Student: A proline in one of the target's loops lies among a cluster of binder side chains, three of them aromatic. The target is a GreA/GreB C-terminal domain-containing protein from Aeribacillus, and the binder is an 87-residue minibinder.

The target sequence is: MSHSTLSSLKTALREQLTLFQKQQNDRTSPIGRFYMNNQKKFLQYVRELEQLFNQEDEDIFTKVFIGATVKIVYLEEEDEETYTICFPEEADPDQGKISFLSPIGNQLLLEMRGNSIDLDIPGGKTAVKISEIHYLEK

The starting binder is: MKEEEKEKEIFKKLRKEYKRILRKIYFDFFPENFDITEEEYEEFAELFKAADKIEKAKNIKELLEIVEELKKIVRKLFEKLKEKLKQ

Predicted starting complex, target first:
């Protein structure tokens, strides 16, 4: 990843932070619904975004933010899936684009590359590993 | 390949594909996890639980019994999803 590409990604995430702050109380927006329905994770997400801009050496590719393409491995089935986390308006399951408010998109937020986590599904949990996190240029 | 080994491999592949399809329906149909009703969640829970039954099926007869149970759950869930799409 070039310095120019990293700078562009940080700019896009800074714009996302601004949008989060502006729409927090707008119940008609996806961001406002996130705040209304999971305030704890919302505040954690905003805090993590702010931390990116306070440290110049932070590798942003280690955590899932909205815009990430994430490869996970369902450990029991040895099955791989790739998801691009996006805003609901941009969701397109045929292209692997899922909303950050969806059952899996929301759970993946802030998860770290290399971690194994228990993903909540109806009736239980399933173990997955976050194997790759990638942010597309532009 | 022995017949028993072929049968086990078929059941393993079926379980994997069943879970993959079910995950796709659950994750894709609900763009917001906050819109899932308690009834829908429980019906999906029964469907995910059925994946374990498929793996434990010892023969085709047991598998067919599991399929009959699944039809009942899917029918109920499909009726509810149809109602949502009409809105």
């Amino acid at each position: 990843m070039s310095h120019s590409t990293l700078s562009s990604l940080k700019t896009a995430l800074r714009e996302q932070l601004t949008l989060f702050q502006k729409q927090q109380n707008d119940r008609t927006s996806p961001i406002g619904r996130f705040y209304m329905n999971n305030q704890k994770k919302f505040l954690q997400y905003v805090r993590e975004l702010e931390q990116l801009f306070n440290q110049e050496d932070e590798d942003i590719f280690t955590k899932v933010f909205i815009g990430a393409t994430v490869k996970i491995v369902y450990l029991e089935e040895e099955d791989e899936e790739t998801y691009t986390i996006c805003f609901p308006e941009e969701a397109d399951p045929d292209q692997g684009k899922i909303s950050f408010l969806s059952p899996i998109g929301n759970q993946l937020l802030l998860e770290m590359r290399g971690n194994s986590i228990d993903l909540d599904i109806p009736g239980g949990k399933t173990a997955v590993k976050i194997s790759e996190i990638h942010y597309l240029e532009k | 390949m022995k017949e028993e080994e072929k049968e086990k491999e078929i059941f393993k592949k079926l379980r994997k594909e069943y879970k993959r399809i079910l995950r796709k329906i659950y994750f894709d149909f609900f763009p917001e996890n906050f819109d899932i009703t308690e009834e829908e969640y429980e019906e999906f829970a029964e469907l995910f639980k059925a994946a374990d039954k498929i793996e434990k099926a010892k023969n085709i007869k047991e598998l067919l019994e599991i399929v009959e149970e699944l039809k009942k759950i899917v029918r109920k869930l499909f009726e509810k999803l149809k109602e949502k799409l009409k809105q």

Tutor: That is the target's Pro122, which meets binder Tyr26 from helix 1 and Tyr41, Phe44, Ala45 and Phe48 from helix 2. Helix 1 also faces an acidic stretch, and the loop between the helices runs along target Ser99 to Pro103. All structures and binding effects here are computed, not measured.

Student: How does binding shift, if at all, with the binder replacements Phe30→Tyr + Tyr41→Asn + Ala45→Val?

Tutor: It is predicted to shift sharply downward. In the starting design, Phe30 rests on target Pro103, Tyr41 and Ala45 touch Pro122, and Tyr41 hydrogen-bonds to the backbone of Ile121. The variant cannot be placed reliably. Asparagine may be too short to stand in for tyrosine, and valine may crowd the proline.

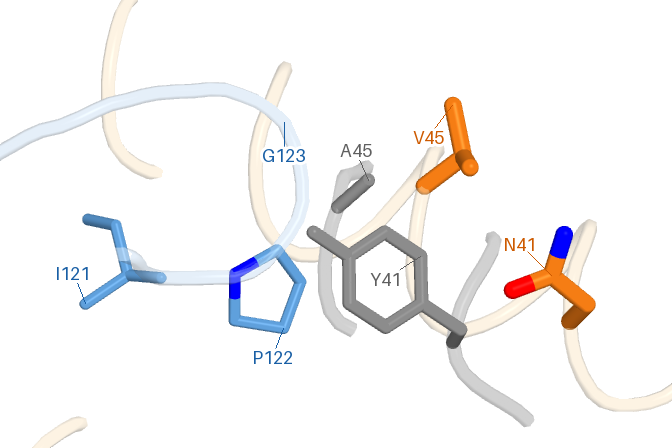
Tyr41→Asn and Ala45→Val are laid onto the earlier pose near Ile121, Pro122 and Gly123, with old side chains gray, new ones orange and target residues blue. The close-ups each come from a single predicted structure, whose polar contacts are dashed; the description keeps to bonds found in a majority of the models.

Student: Is binding preserved with Asp28→Lys + Asp52→Lys?

Tutor: No, it is predicted to be greatly reduced. Asp28 lies against target Pro93, and Asp52 sits near the like-charged target Glu76. Lysine at 52 might seem helpful, yet no dependable binding position emerges, and the old contacts don't explain why.

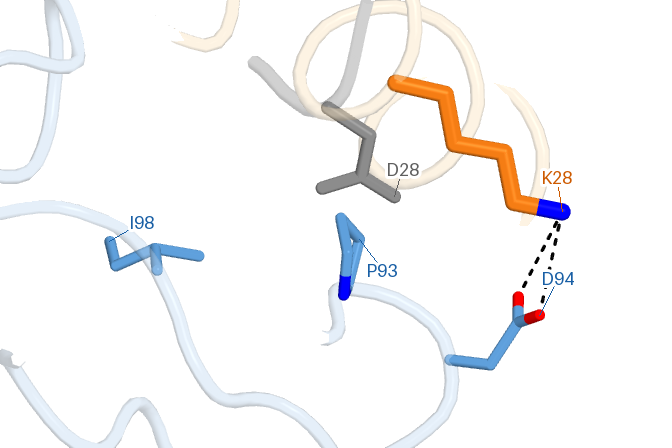
Asp28→Lys is shown with target Pro93, Asp94 and Ile98.

Student: After Arg15→Tyr + Phe44→Val + Ala45→Phe, does the binder bind more or less avidly?

Tutor: Far less avidly, by prediction, and its placement is uncertain. Tyrosine cannot keep Arg15's salt bridge to target Glu76. Shrinking residue 44 while enlarging 45 may also spoil the fit around the target's Pro122.

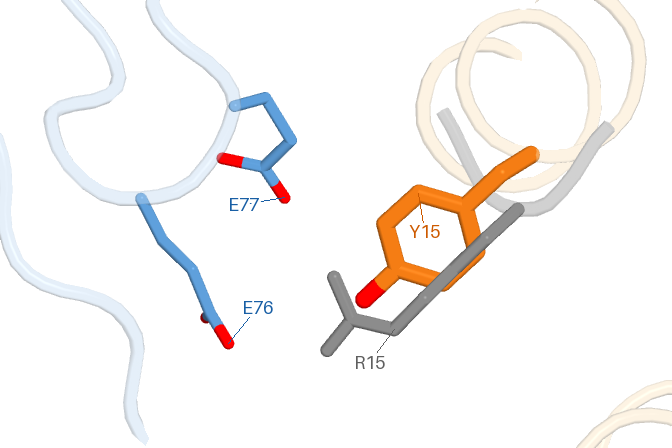
Arg15→Tyr is shown with target Glu76 and Glu77.

Student: Which way does binding move with Phe30→Met + Asn33→Pro + Tyr41→Lys?

Tutor: Downward in the model, with no trustworthy arrangement. Phe30 and Asn33 both touch target Pro103, and Asn33 makes a backbone hydrogen bond with Leu101 that proline, lacking an amide hydrogen, might disrupt. Lysine also removes Tyr41's ring from the target's Pro122. Any of these could contribute.

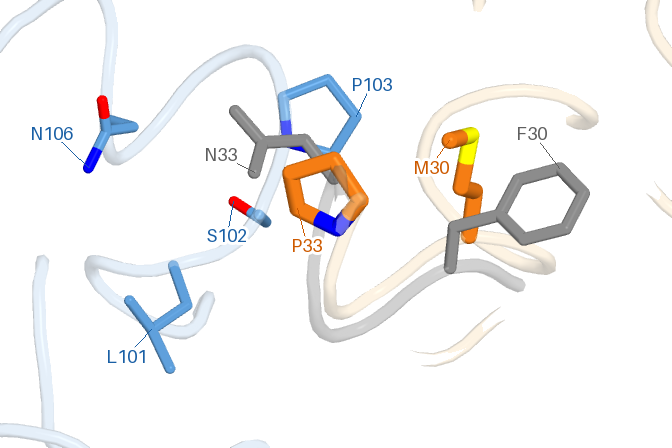
Asn33→Pro and Phe30→Met are shown with target Leu101, Ser102 and Pro103.

Student: Does binding hold up with Phe30→Tyr + Glu32→Gln?

Tutor: No, the computed loss is large, and the geometry is unresolved. Glu32 touches target Leu101 and forms a salt bridge with Arg33, which neutral glutamine cannot do. Tyrosine adds a hydroxyl to the ring lying on the target's Pro103, which may suit that nonpolar contact poorly.

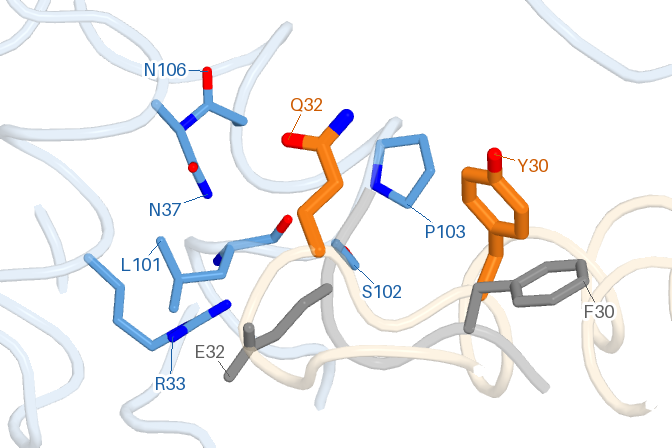
Glu32→Gln and Phe30→Tyr are shown with target Arg33, Leu101 and Pro103.

Student: Is binding tighter or looser after Arg20→Ile + Arg23→Asp?

Tutor: Much looser, the prediction says, with no settled orientation. Arg20 only grazes target Asp79 and Glu81, but Arg23 lies on Tyr74 and pairs with Asp79. An aspartate there would presumably be repelled.

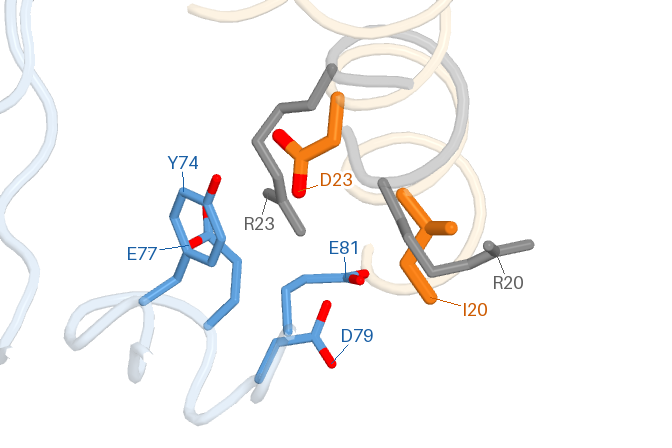
Arg23→Asp and Arg20→Ile are laid onto the earlier pose beside target Tyr74, Glu77, Asp79 and Glu81.

Student: How does binding shift with Arg20→Ile + Asp28→Lys + Pro31→Gly?

Tutor: Upward, as modelled, so this variant replaces the starting design as the running best. The binder repositions. Ile20 settles against target Glu77 and Asp79, while Lys28 keeps the Pro93 contact and adds a salt bridge to Asp94. Gly31 gives up the proline's hydrogen bonds to target Ser99 and Ser102. Binder Lys16 and Lys24 now pair with target Glu78 and Glu81, although binder Phe27 leaves Pro103. Better charge matching may explain the gain, but no single replacement can take the credit.

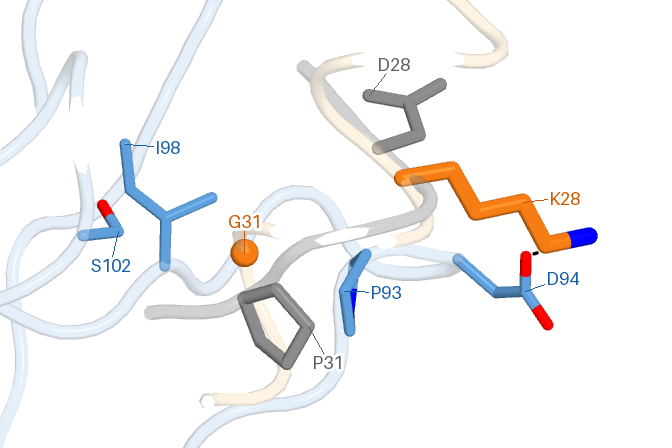
Pro31→Gly and Asp28→Lys are shown with the old binder laid onto the new pose, near target Pro93, Asp94, Ile98 and Ser102.

Student: Is binding preserved when that design takes Lys24→Arg + Glu32→Phe + Asn33→Tyr?

Tutor: No, it is expected to fall steeply, and the binder has no reliable position. Lys24 pairs with target Glu81, as arginine could in principle. Glu32 now rests on target Pro93, and Asn33 only brushes Arg33 and Pro88, so two bulky rings may fit this loop badly.

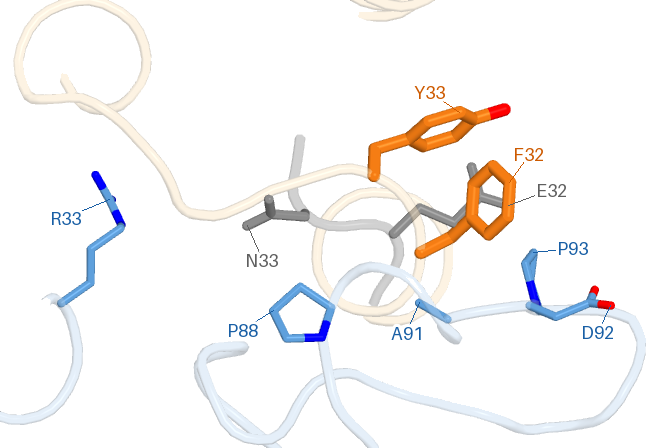
Glu32→Phe and Asn33→Tyr are shown with target Arg33, Pro88 and Pro93.

Student: After Arg23→Asp + Asn33→Pro + Phe34→Asp, is binding more or less avid?

Tutor: Much less avid, in a prediction that leaves the complex ill-defined. In the running best, Arg23 lies on target Tyr74 and bridges to Glu77, Asp79 and Glu81, so aspartate would face three like charges. Asn33 makes only glancing contact, and Phe34 nothing lasting.

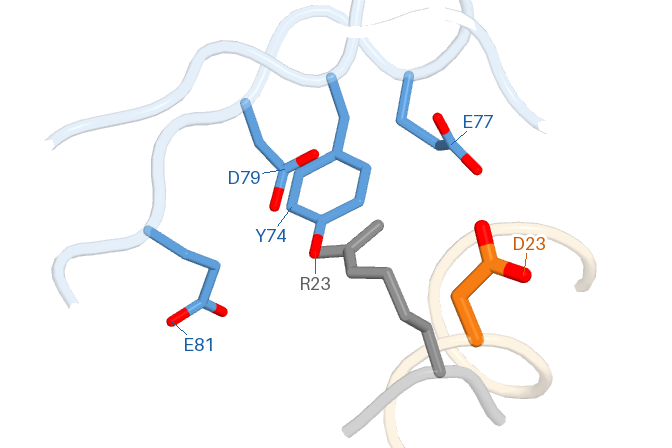
Arg23→Asp is laid onto the earlier pose among target Tyr74, Glu77, Asp79 and Glu81.

Student: What shift comes with Arg15→Gln + Ile20→His + Gly31→Ala?

Tutor: A large downward one is predicted, and the binder moves. Gln15 loses the salt bridge to target Glu76, His20 keeps Asp79 but not Glu77, and Ala31 meets Tyr83. Binder Lys16 also loses target Glu78, and Arg23 slips off Tyr74. New contacts, such as binder Lys24 with target Asp79, apparently don't compensate.

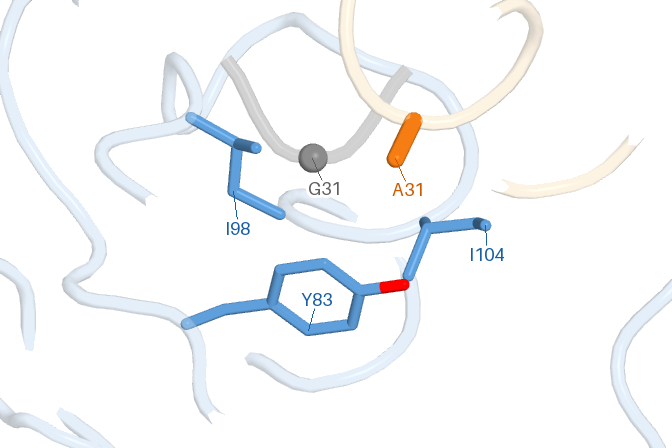
Gly31→Ala is shown with the old binder laid onto the new pose, near target Tyr83, Ile98 and Ile104.

Student: Is binding maintained with Arg23→Tyr + Tyr26→Met + Lys49→Thr?

Tutor: No, the model has it far weaker and cannot place the binder with confidence. Tyrosine lacks the charge for Arg23's salt bridges. The variant also removes Tyr26's ring from target Pro103 and Pro122, and shortens the side chain that touches Gly123.

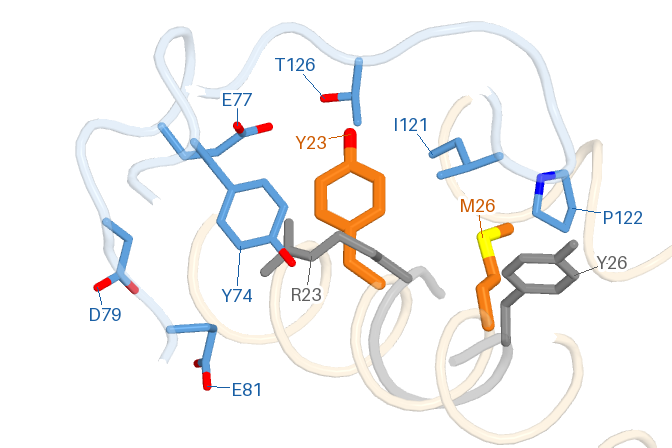
Arg23→Tyr and Tyr26→Met are shown with target Tyr74, Glu77, Asp79, Glu81 and Pro122.

Student: Does Glu3→Leu + Asp52→Lys make binding stronger or weaker?

Tutor: Far weaker, as computed, with no clear arrangement. Neither residue consistently touches the target in the running best, so contacts offer no explanation. Both variants carrying Lys52 fare badly, which casts suspicion on it without proving it responsible.

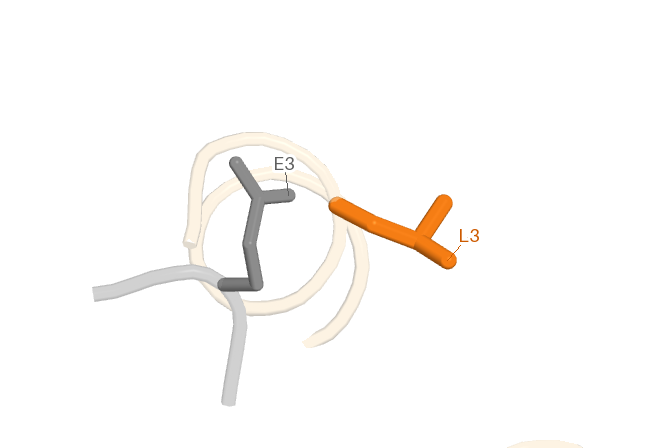
Glu3→Leu is laid onto the earlier pose, with no target residue near enough to draw.

Student: How does binding shift with Asn33→Pro + Phe34→Asp?

Tutor: It is predicted to rise, making this the running best. Pro33 only skims target Asn37 and Leu101, and Asp34, like the phenylalanine, makes no lasting contact. The benefit may come through loop shape: binder Gly31 gains a backbone hydrogen bond with target Ser102, and Glu32 returns to Arg33 and Leu101. Binder Phe30 loosens from target Pro103, and Arg23 loses its bridge to Glu77.

The earlier variant with this same pair differs only by Arg23→Asp, so that replacement accounts for its large predicted loss.

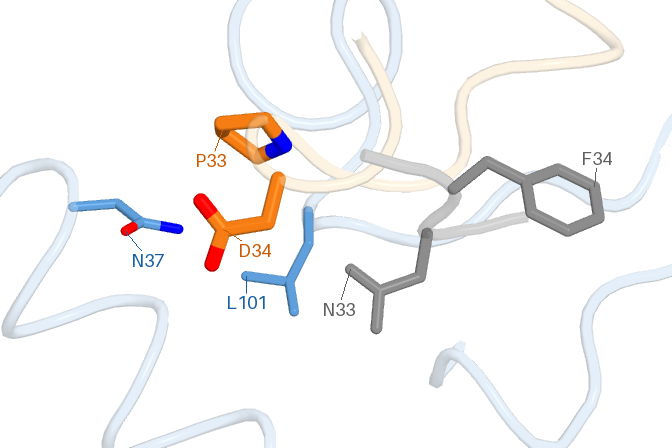
Asn33→Pro and Phe34→Asp are shown with the old binder laid onto the new pose, near target Asn37 and Leu101.

Student: Is binding preserved if that design takes Ile20→Thr + Arg23→Thr + Lys28→Tyr?

Tutor: No, a heavy loss is predicted, and the pose is doubtful. Ile20 lies against target Glu77 and Asp79, Arg23 pairs with Asp79, and Lys28 with Asp94. Removing two positive charges from this acidic face is a likely cause.

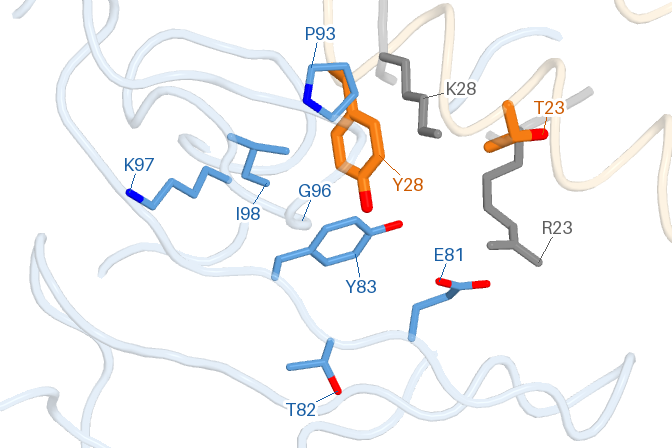
Lys28→Tyr and Arg23→Thr are shown with target Glu81, Tyr83, Pro93 and Ile98.

Student: After Ile20→His + Tyr26→Ser + Gly31→Asp, does it bind more or less avidly?

Tutor: Far less avidly, the model suggests. Ser26 loses the tyrosine's contacts with target Pro103 and Pro122. His20 moves from target Glu77 and Asp79 to a hydrogen bond with Glu81, while Asp31 keeps the backbone bond to Ser102. Binder Lys16 and Lys24 lose their bridges to target Glu78 and Glu81. The missing ring and charge pairs probably outweigh binder Phe27's new contacts with target Tyr83 and Pro93.

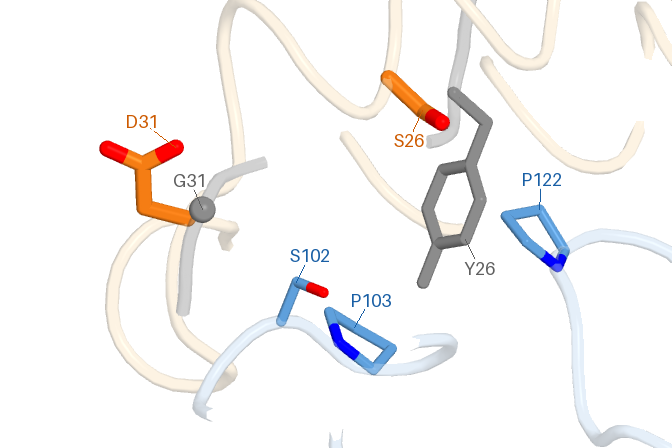
Gly31→Asp and Tyr26→Ser are shown with target Ser102, Pro103 and Pro122.

Student: Which way does binding shift with Phe27→Ile + Phe30→Met + Lys49→Ala?

Tutor: Upward, by prediction, and this becomes the running best. Ile27 keeps target Ile104 and adds Tyr83. Met30 lies against target Pro103, which Phe30 had come to touch only lightly, while Ala49 gives up Gly123. Binder Arg23 regains target Glu77, and Tyr26 leaves Pro103. The two aliphatic side chains may fit this nonpolar patch better than the rings, though their effects aren't separated.

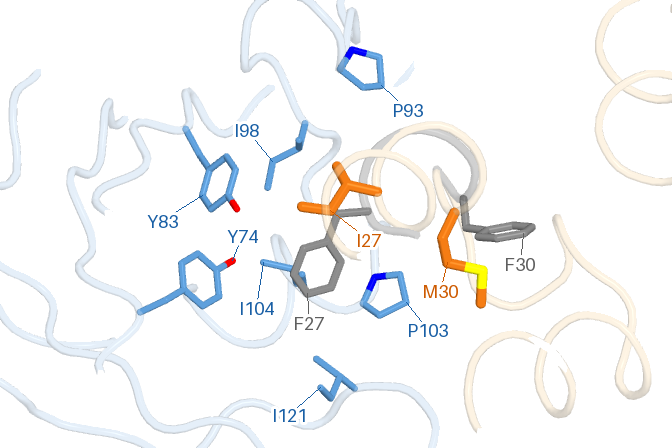
Phe27→Ile and Phe30→Met are shown with target Tyr83, Pro103 and Ile104.

Student: Which design is best overall?

Tutor: That one, which is predicted to bind far better than the start, with a confidently modelled interface. It carries Arg20→Ile + Phe27→Ile + Asp28→Lys + Phe30→Met + Pro31→Gly + Asn33→Pro + Phe34→Asp + Lys49→Ala.

Its sequence is: MKEEEKEKEIFKKLRKEYKIILRKIYIKFMGEPDDITEEEYEEFAELFAAADKIEKAKNIKELLEIVEELKKIVRKLFEKLKEKLKQ

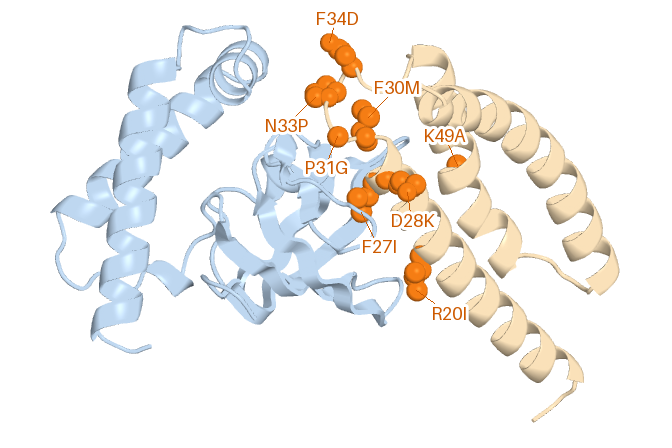
The final complex shows the target in pale blue and the binder in pale orange, with side chains that differ from the start as orange spheres.

Student: So what does this target want from a binder?

Tutor: The predictions favor a positive helix face against the target's Glu76 to Glu81 stretch and Asp94: binder Arg15, Lys16, Lys19, Lys24, Lys28 and, best supported, Arg23. They favor nonpolar packing too, with binder Ile20 beside the acidic stretch, Ile27 on target Tyr83 and Ile104, and Met30 on Pro103. Around target Pro122, the binder keeps aromatic rings at 26, 41, 44 and 48, and a small alanine at 45. In the loop, the favored combination is Gly31, Glu32, Pro33 and Asp34, with the glycine bonding to target Ser102 and the glutamate pairing with Arg33.

They argue most clearly against an acid at binder position 23. More tentatively, since those replacements come in groups, avoid stripping positive charge from the helix 1 contacts, removing the rings around Pro122, enlarging Ala45, putting aromatics at 32 and 33, or placing lysine at 52.